An antibody Fv against a chemoreceptor zinc-binding protein

The starting design was an antibody Fv that lay across a helical face of a chemoreceptor zinc-binding protein from Pseudomonadota, touching it with CDR-H2 and all three VL loops.

Target: MSAFFFQRINDHIQYLNRLQRALDKAEDFTCSTCHECKLGIWFDQEGKDEVTACGMDPQALAEPHTAFHDACFRALECRHAGDAAGERAAITEMYKHSNTLINLLMELDKAGQAKK

Starting design: VH: EVQLQESGPSLVKPSQTLSLTCSVTGDSITNDIWSWIRKFPGNKLEYMGYIFYNDFTYYHPSLKSRISITRDTSKNQYYLQLNSVTTEDTATYYCARFNDDYWGQGTSVTVSS VL: DIVLTQSPATLSVTPGDSVSLSCRASQSVDEDLHWYQQKSHESPRLLIKYAKTLESGIPSRFSGSGSGTDFTLSINSVETEDFGMYFCQQSDDLPDTFGGGTKLEIK

The predicted pose of the binder on its target:
């Protein structure tokens, strides 16, 4: 439990790194939705209640998490259309949403520790 | 080009605190994840911990009670403190950028009476 | 912690031989497995990122394969500069862990 949110942060960092690698090597990459990763599965099942119990609006977590995964699809769409500027913009959005998500998950970790 | 360099004592007595500095040039430490790794005699490598965006840290569970990683963005440095060392903490210590392959040269630390 | 088991522990070869080094993970790490080379008195050098991706500046005689639990680093026609330690490292699950290493030495 103490490492749960750090593991979810690592999941998204590695996902973003794998995407960047695939794009740099012109390899295929399959984006996932926010419901398919471990954070999303947890959120859909029990995480909304846990987030609420920590004093955070579940939507405050869900929005950047969804936007992160949606930006992956936009990056690939732009790549397939030959839109290099759009691709770079989508990747930049992914980094922005990843940073927001990291901050929120760290706050949840802290709030969970304080309750114990 | 990004360069990392460790500095600190090479000899520390048991029960003391080991303090190391990583000086980073060629990039700002504010936008990346930075780590401390050590290599024991016998070639075993261990990630000790990471400092993330916003000064958040993750520590190896076996070290959590006695490790601290901090940073000073104005000096572009980050730090390791390891409390209550024993001879089992004798190792070569490296700083490294997590999301890239940039490592310092390493600094050898011996814990001995 | 995910345990990475490298085999063999030591591999003695003649320059020009082709070799394969194995890394096995205690649970799936997907493709989040990386290979490092470390020569005496040097810091580790990243060779392969994410199982298969050759790092810039690394000779093409190095290649990586595998996913999940079984991974291989291959060196086609070993050169004298290739002797040293080789470590696998996983980044799938914190804390990141390293294998025990394979020593590639001259026969």
């Amino acid at each position: 439990m103490s490492a749960f949110f750090f593991q979810r942060i690592n999941d998204h960092i590695q996902y973003l790194n794998r995407l960047q690698r695939a794009l740099d090597k012109a390899e295929d990459f399959t984006c996932s939705t926010c419901h398919e990763c471990k954070l999303g599965i947890w959120f859909d099942q029990e995480g909304k209640d846990e987030v609420t119990a920590c004093g955070m609006d579940p939507q405050a977590l869900a929005e950047p998490h969804t936007a992160f995964h949606d930006a992956c699809f936009r990056a690939l769409e732009c790549r397939h259309a030959g839109d290099a500027a759009g691709e770079r913009a989508a990747i930049t959005e992914m980094y922005k949403h990843s940073n927001t998500l990291i901050n929120l998950l760290m706050e949840l970790d802290k709030a969970g520790q304080a309750k114990k | 080009e990004v360069q990392l360099q460790e500095s600190g004592p090479s000899l520390v007595k048991p029960s003391q605190t080991l303090s190391l500095t990583c000086s980073v040039t060629g990039d700002s430490i504010t936008n990346d994840i930075w780590s401390w790794i050590r290599k024991f005699p016998g070639n075993k490598l261990e990630y000790m911990g990471y400092i993330f965006y916003n000064d958040f840290t993750y520590y190896h569970p076996s070290l959590k009670s006695r490790i601290s990683i901090t940073r000073d963005t104005s000096k572009n440095q980050y730090y390791l403190q390891l409390n209550s060392v024993t001879t089992e903490d004798t190792a070569t210590y490296y700083c490294a950028r997590f999301n890239d392959d940039y490592w310092g040269q390493g600094t050898s630390v011996t814990v001995s009476s | 912690d995910i345990v990475l088991t490298q085999s063999p522990a030591t591999l003695s070869v003649t320059p020009g031989d082709s070799v394969s080094l194995s890394c096995r993970a205690s649970q799936s790490v997907d493709e989040d497995l990386h290979w490092y080379q470390q020569k005496s008195h040097e810091s580790p050098r990243l060779l392969i990122k994410y199982a298969k991706t050759l790092e810039s500046g690394i000779p093409s005689r190095f290649s990586g394969s595998g996913s999940g639990t079984d991974f291989t680093l291959s060196i086609n026609s070993v050169e004298t500069e290739d002797f040293g330690m080789y470590f696998c490292q996983q980044s799938d699950d914190l804390p990141d862990t390293f294998g025990g290493g394979t020593k590639l030495e001259i026969k």

All structures and changes in binding described here were computed by prediction, and none was measured. Numbering is sequential along each chain. Binder residues are marked VH or VL, and unmarked residues belong to the target.

The VH contacts were mostly aromatic: VH Phe52 and VH Phe56 rested on Met106, VH Tyr53 on Ile102 and VH Tyr58 on Phe6. The VL contacts were more polar, with salt bridges to Arg18 and Arg21 and hydrogen bonds along Gln7, Asn10, Gln14 and Asn17. This design served as the initial running best.

With VH N54H/VL D32Q, computed binding went down sharply. VH Asn54 had hydrogen-bonded to Asn103, while VL Asp32 had touched Gln14 and paired with Arg18. Glutamine cannot supply that negative charge, but the variant had no reliable placement from which to read new contacts.

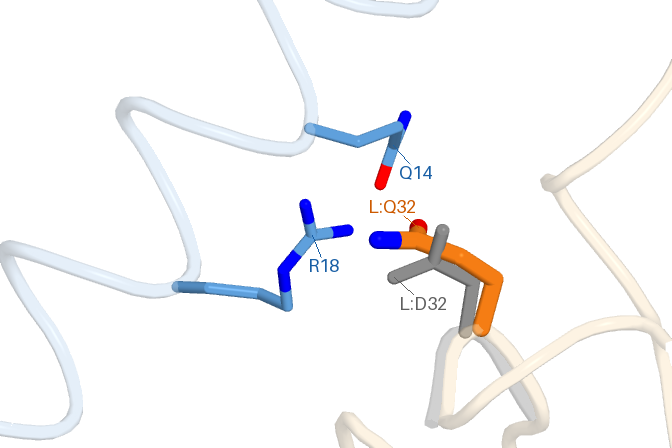
VL D32Q laid onto the earlier pose near Gln14 and Arg18, with the old side chain gray, the new one orange and target residues blue. Here and below, any dashes link polar atoms that lie close in one sampled model; a bond that most other predictions lack is treated as absent in the text.

VH F52L/VL D32Q was predicted to be very damaging. It removed the same salt bridge along with the ring against Met106, and the Fv could not be placed confidently. The shared substitution cast suspicion on the lost charge, though it was never tested alone.

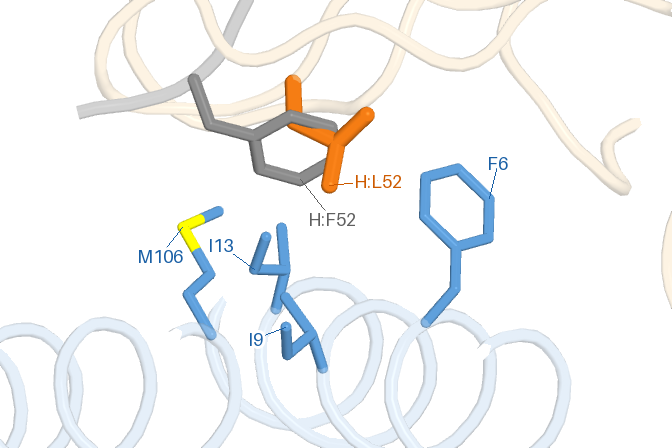
VH F52L with Phe6, Ile9, Ile13 and Met106.

The variant VL D32Y/D93Q/L94R lowered computed binding greatly. Besides removing the acid near Arg18, it put a charge in place of VL Leu94, which had nestled against Phe6, Gln7 and Asn10. VL Asp93 had only grazed the target, making the other substitutions likelier causes, although no dependable pose emerged.

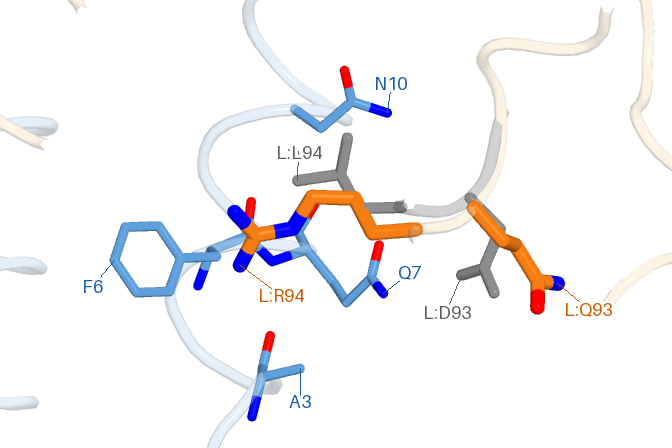
VL L94R/D93Q laid onto the earlier pose near Phe6, Gln7 and Asn10.

Computed binding fell steeply for VH Y53A/F56V/Y58I. These CDR-H2 rings had covered Ile102, Met106, Lys110 and Phe6. Smaller side chains may have been unable to span that largely nonpolar surface, and the position of the Fv became uncertain.

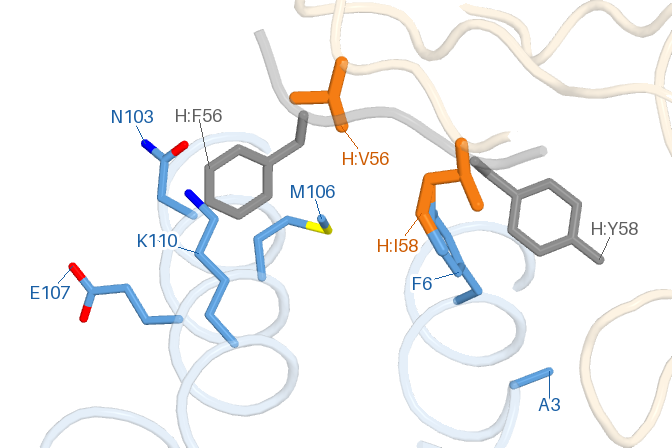
VH F56V/Y58I with Phe6, Met106 and Lys110.

VH Y58W/VL L94K was predicted to do severe damage. Both original residues had touched Phe6. A bulkier ring and a charged amine may have fitted poorly around it, but the modelled complex was too uncertain to show this.

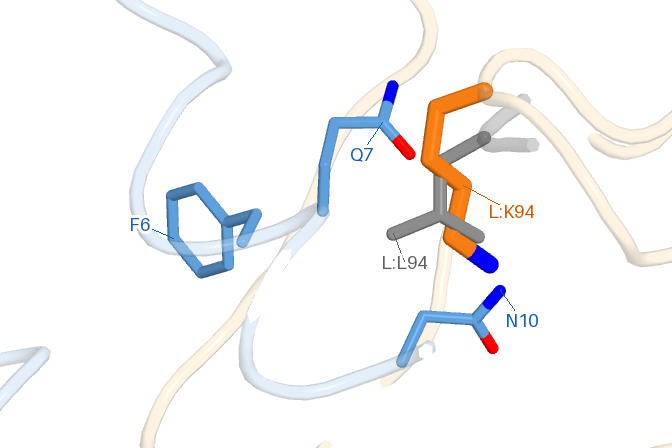
VL L94K laid onto the earlier pose near Phe6, Gln7 and Asn10.

For VH F56R/VL Y50H, computed binding went far down. A cation replaced the ring beside Met106 and Lys110. Histidine replaced a tyrosine that had hydrogen-bonded to Gln14 and Asn17 and lain against Arg18 and Arg21. With no trustworthy pose, either substitution could have been responsible.

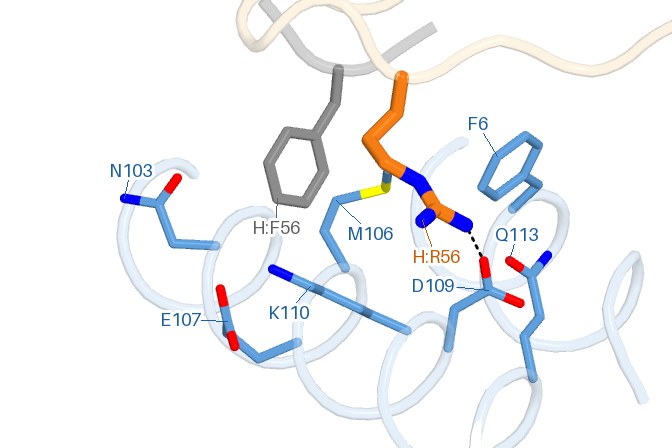
VH F56R with Phe6, Met106 and Lys110.

With VH F52Y/VL E31D/VL D96Y, computed binding went up greatly, and the variant became the running best. The Fv shifted, so that VH Tyr52 met Ile13 and Ile102 where the phenylalanine had met Met106. The shorter acid at VL position 31 paired with Arg18 instead of Arg21. VL Tyr96 hydrogen-bonded to Asn10 and Gln14, whereas the aspartate had made no steady contact.

Elsewhere, VH Asp32 gained a salt bridge to Arg21 and VH Asn31 reached Tyr95. Meanwhile VH Tyr53 left Ile102, VH Phe56 left Lys110 and VL Asp32 left Gln14. The gain may have come from this whole reseating and could not be assigned to one substitution.

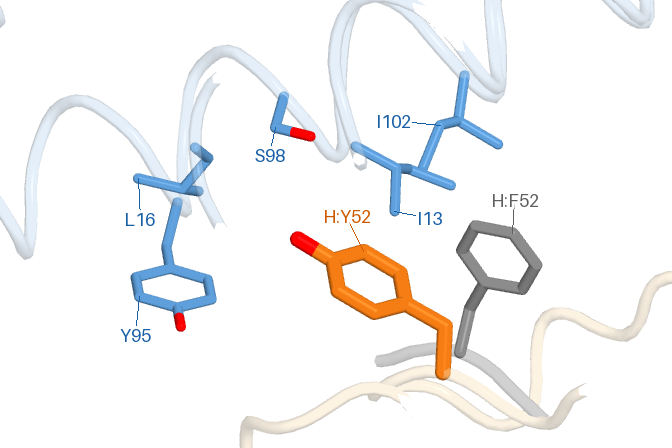
VH F52Y with Ile13, Ser98 and Ile102, the old binder laid onto the new pose.

VH Y53T/VH D100L/VL K52S was predicted to be advantageous and was carried forward. VH Thr53 still touched Tyr95 but gave up the tyrosine's hydrogen bonds to the target backbone. VH Leu100 lost the aspartate's salt bridges to Arg21 and Lys25, and VL position 52 had no steady contact in either form. These local changes did not explain the gain. New contacts nearby may have: VH Tyr52 hydrogen-bonded to Ser98, VH Asn99 did so to Arg21, and VH Phe98 settled against Asn17.

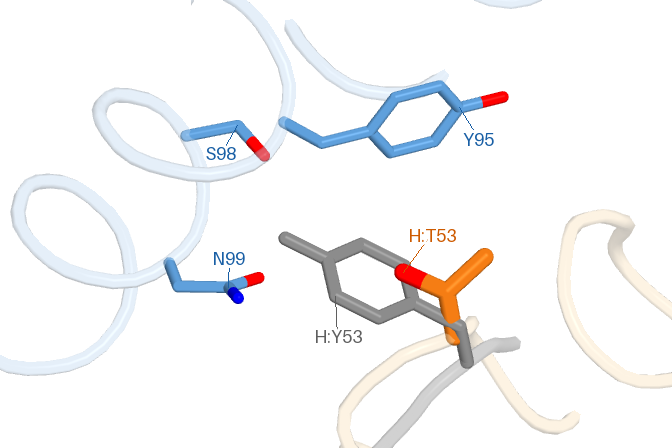
VH Y53T with Tyr95, Ser98 and Asn99 of the target.

VH Y52L/VL L94F/VL Y96M sent computed binding sharply down. It removed the tyrosines that bonded to Ser98, Asn10 and Gln14, and enlarged the side chain beside Phe6. The nonpolar replacements could not be expected to keep those bonds, though the lack of a credible pose left the cause open.

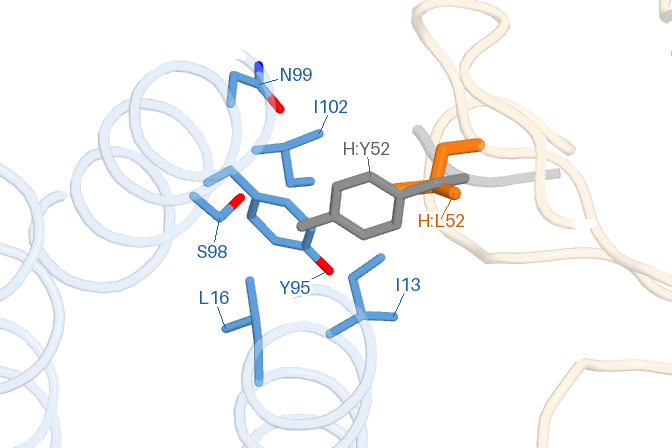
VH Y52L laid onto the earlier pose near Ile13, Tyr95, Ser98 and Ile102.

VH N54S/VH R97T/VL Y96D was predicted to be tolerated, with binding about unchanged, and was not kept. VH Ser54 preserved the hydrogen bond to the target's Asn99, while VL Asp96 lost those to Asn10 and Gln14. Threonine removed the positive charge of VH Arg97 from beside Arg21, and VH Asp101 gained salt bridges to Arg21 and Lys25. Better charge pairing may have offset the lost tyrosine.

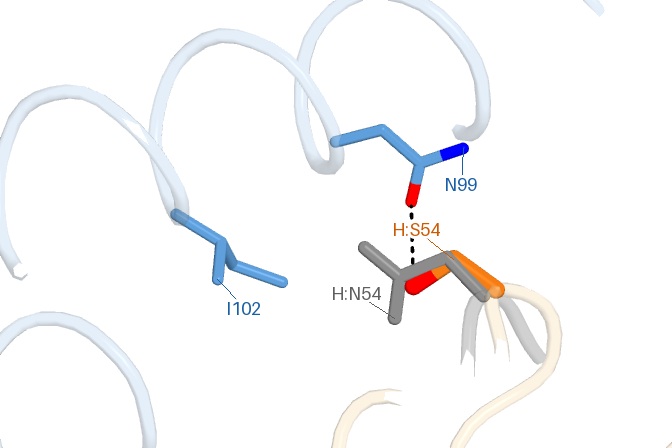
VH N54S with Asn99 and Ile102 of the target.

Computed binding rose with VH F56Y/N99D, which became the running best. VH Tyr56 covered the same patch as the phenylalanine before it, formed by Phe6, Ile9, Ile13, Ile102 and Met106. In CDR-H3, VH Asp99 turned a hydrogen bond with Arg21 into a salt bridge and also bonded to Asn17, while VH Asn31 lost its backbone bond to Tyr95. The added charge was a plausible source of the gain, but the substitutions were not separated.

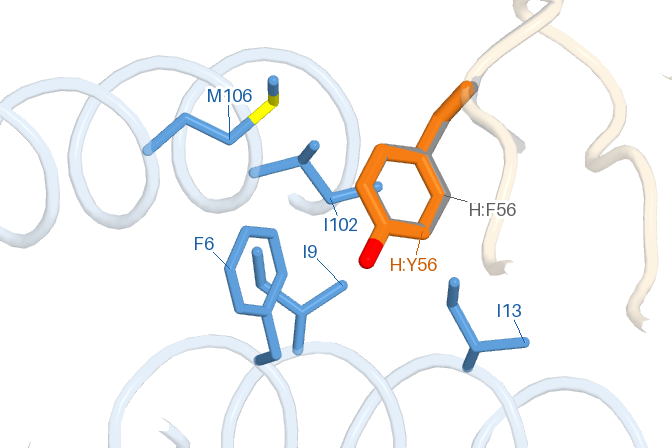
VH F56Y with Phe6, Ile9, Ile13, Ile102 and Met106.

The combination VH D32A/Y52F/D99N was predicted to be highly damaging. Both salt bridges to Arg21 disappeared, although VH Asn99 still touched it and bonded to Asn17. VH Phe52 kept its nonpolar contacts and added Leu16 and Tyr95, but had no hydroxyl for Ser98. The extra packing apparently could not repay the polar losses.

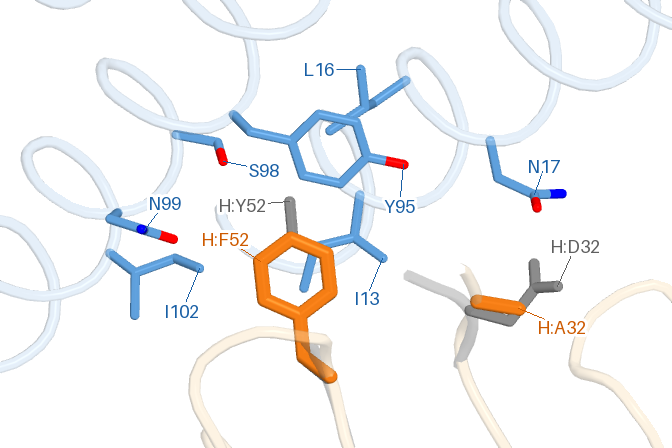
VH Y52F/D32A with Ile13, Leu16, Asn17, Tyr95 and Ser98.

VH Y50L/VL Y50E/VL D93E brought a large drop in computed binding. VH Tyr50 had bonded to Asn10 and touched Ile13, and VL Tyr50 had held Arg18. The Fv adopted a different pose, with VH Leu50 on Phe6, VL Glu50 paired with Lys38 and VL Glu93 against Met1. This suggested that one or both tyrosines had helped set its orientation.

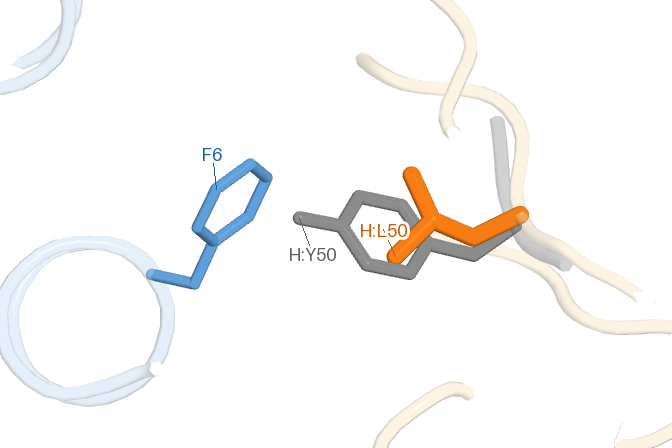
VH Y50L with Phe6, the old binder laid onto the new pose.

With VH D32G/VH D99N/VL Y96H, computed binding fell heavily. VL His96 kept the hydrogen bonds to Asn10 and Gln14, though not the tyrosine's packing, while the VH substitutions again removed both salt bridges to Arg21. A second large loss without these acids pointed to their joint importance, although VL Tyr50 also lost its bond to Arg18 each time.

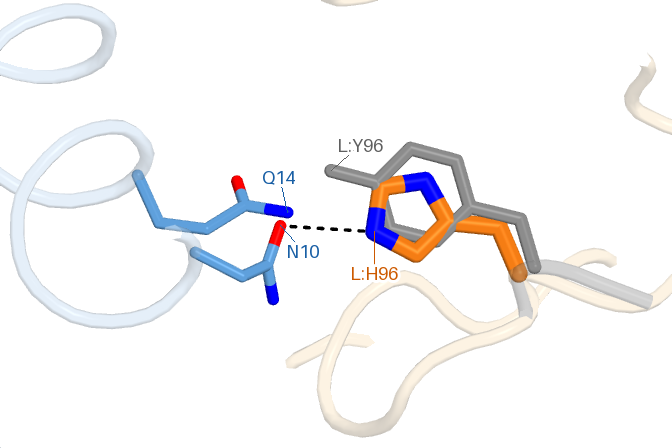
VL Y96H with Asn10 and Gln14.

VH Y50I/Y52R was predicted to be severely damaging. Both tyrosines had leaned on Ile13 while bonding to Asn10 and Ser98, respectively. Isoleucine has no hydroxyl, and arginine probably suited the nonpolar surroundings poorly, but no reliable complex was obtained.

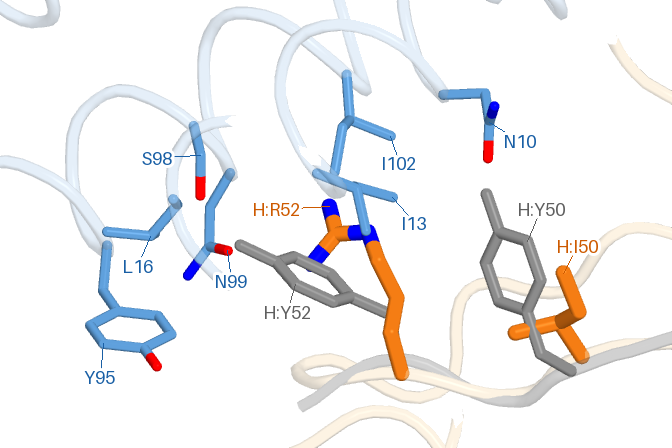
VH Y52R/Y50I laid onto the earlier pose near Asn10, Ile13, Ser98 and Ile102.

Computed binding went down for VH Y52E/N54L/R97E. VH Glu52 only brushed Ile13, losing Ile102 and Ser98, and VH Leu54 touched the target's Asn99 without a hydrogen bond. VH Glu97, however, replaced a like-charge contact with a salt bridge to Arg21, and VL Asp92 paired with Lys38. These gains may have softened the loss.

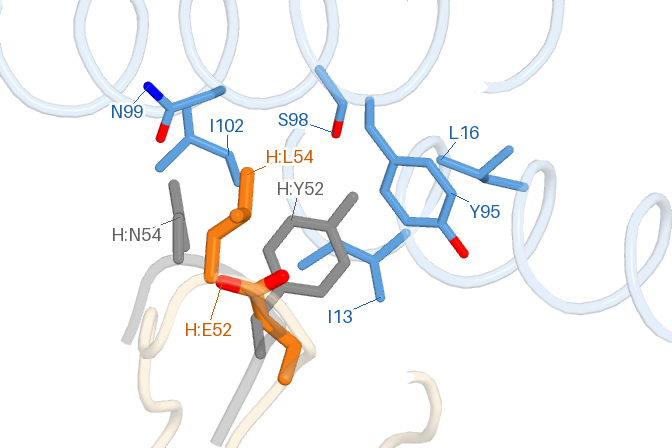
VH Y52E/N54L with Ile13, Ser98, Asn99 and Ile102 of the target.

VH I33F/Y52A/N54D reduced computed binding greatly. The pose shifted, and VH Phe33 met Ile13 where the isoleucine had met Asn17. VH Ala52 made no steady contact, VH Asp54 lost the bond to the target's Asn99, and VH Asp99 lost its bond to Asn17. A ring added in CDR-H1 seemingly could not replace the one removed from CDR-H2.

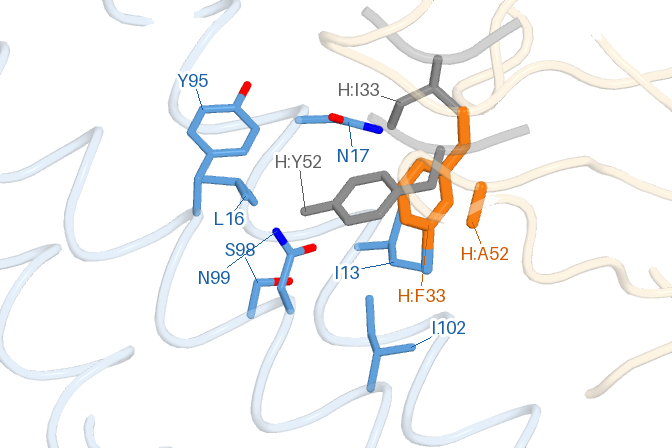
VH Y52A/I33F with Ile13, Asn17, Ser98 and Ile102.

The best design overall carried VH F52Y/Y53T/F56Y/N99D/D100L and VL E31D/K52S/D96Y. Its computed binding was far above that of the start, and its interface was predicted with confidence.

Final design: VH: EVQLQESGPSLVKPSQTLSLTCSVTGDSITNDIWSWIRKFPGNKLEYMGYIYTNDYTYYHPSLKSRISITRDTSKNQYYLQLNSVTTEDTATYYCARFDLDYWGQGTSVTVSS VL: DIVLTQSPATLSVTPGDSVSLSCRASQSVDDDLHWYQQKSHESPRLLIKYASTLESGIPSRFSGSGSGTDFTLSINSVETEDFGMYFCQQSDDLPYTFGGGTKLEIK

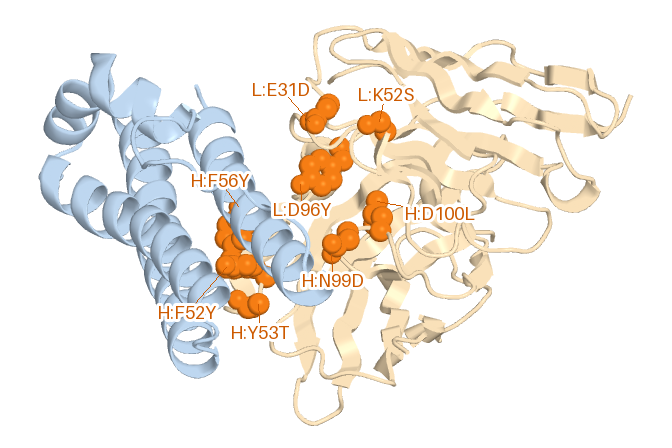
The final complex, with the target pale blue, the binder pale orange and side chains that differ from the start as orange spheres.

Against this target, the predictions favored aromatic rings over the nonpolar patch around Ile13 and Ile102, supplied by tyrosines at VH positions 50, 52 and 56, the first two also bonding to Asn10 and Ser98. They favored acids around Arg21, notably VH Asp32 and VH Asp99. Along Gln7, Asn10, Gln14 and Arg18, the contacts came from VL Leu94, VL Tyr96 and VL Tyr50, although VL Tyr96 was dispensable in one combination. Because substitutions always came in groups, each preference remains an inference. The predictions argued against shrinking or charging the rings over the nonpolar patch, placing a cation at VL position 94, and neutralizing both acids that faced Arg21.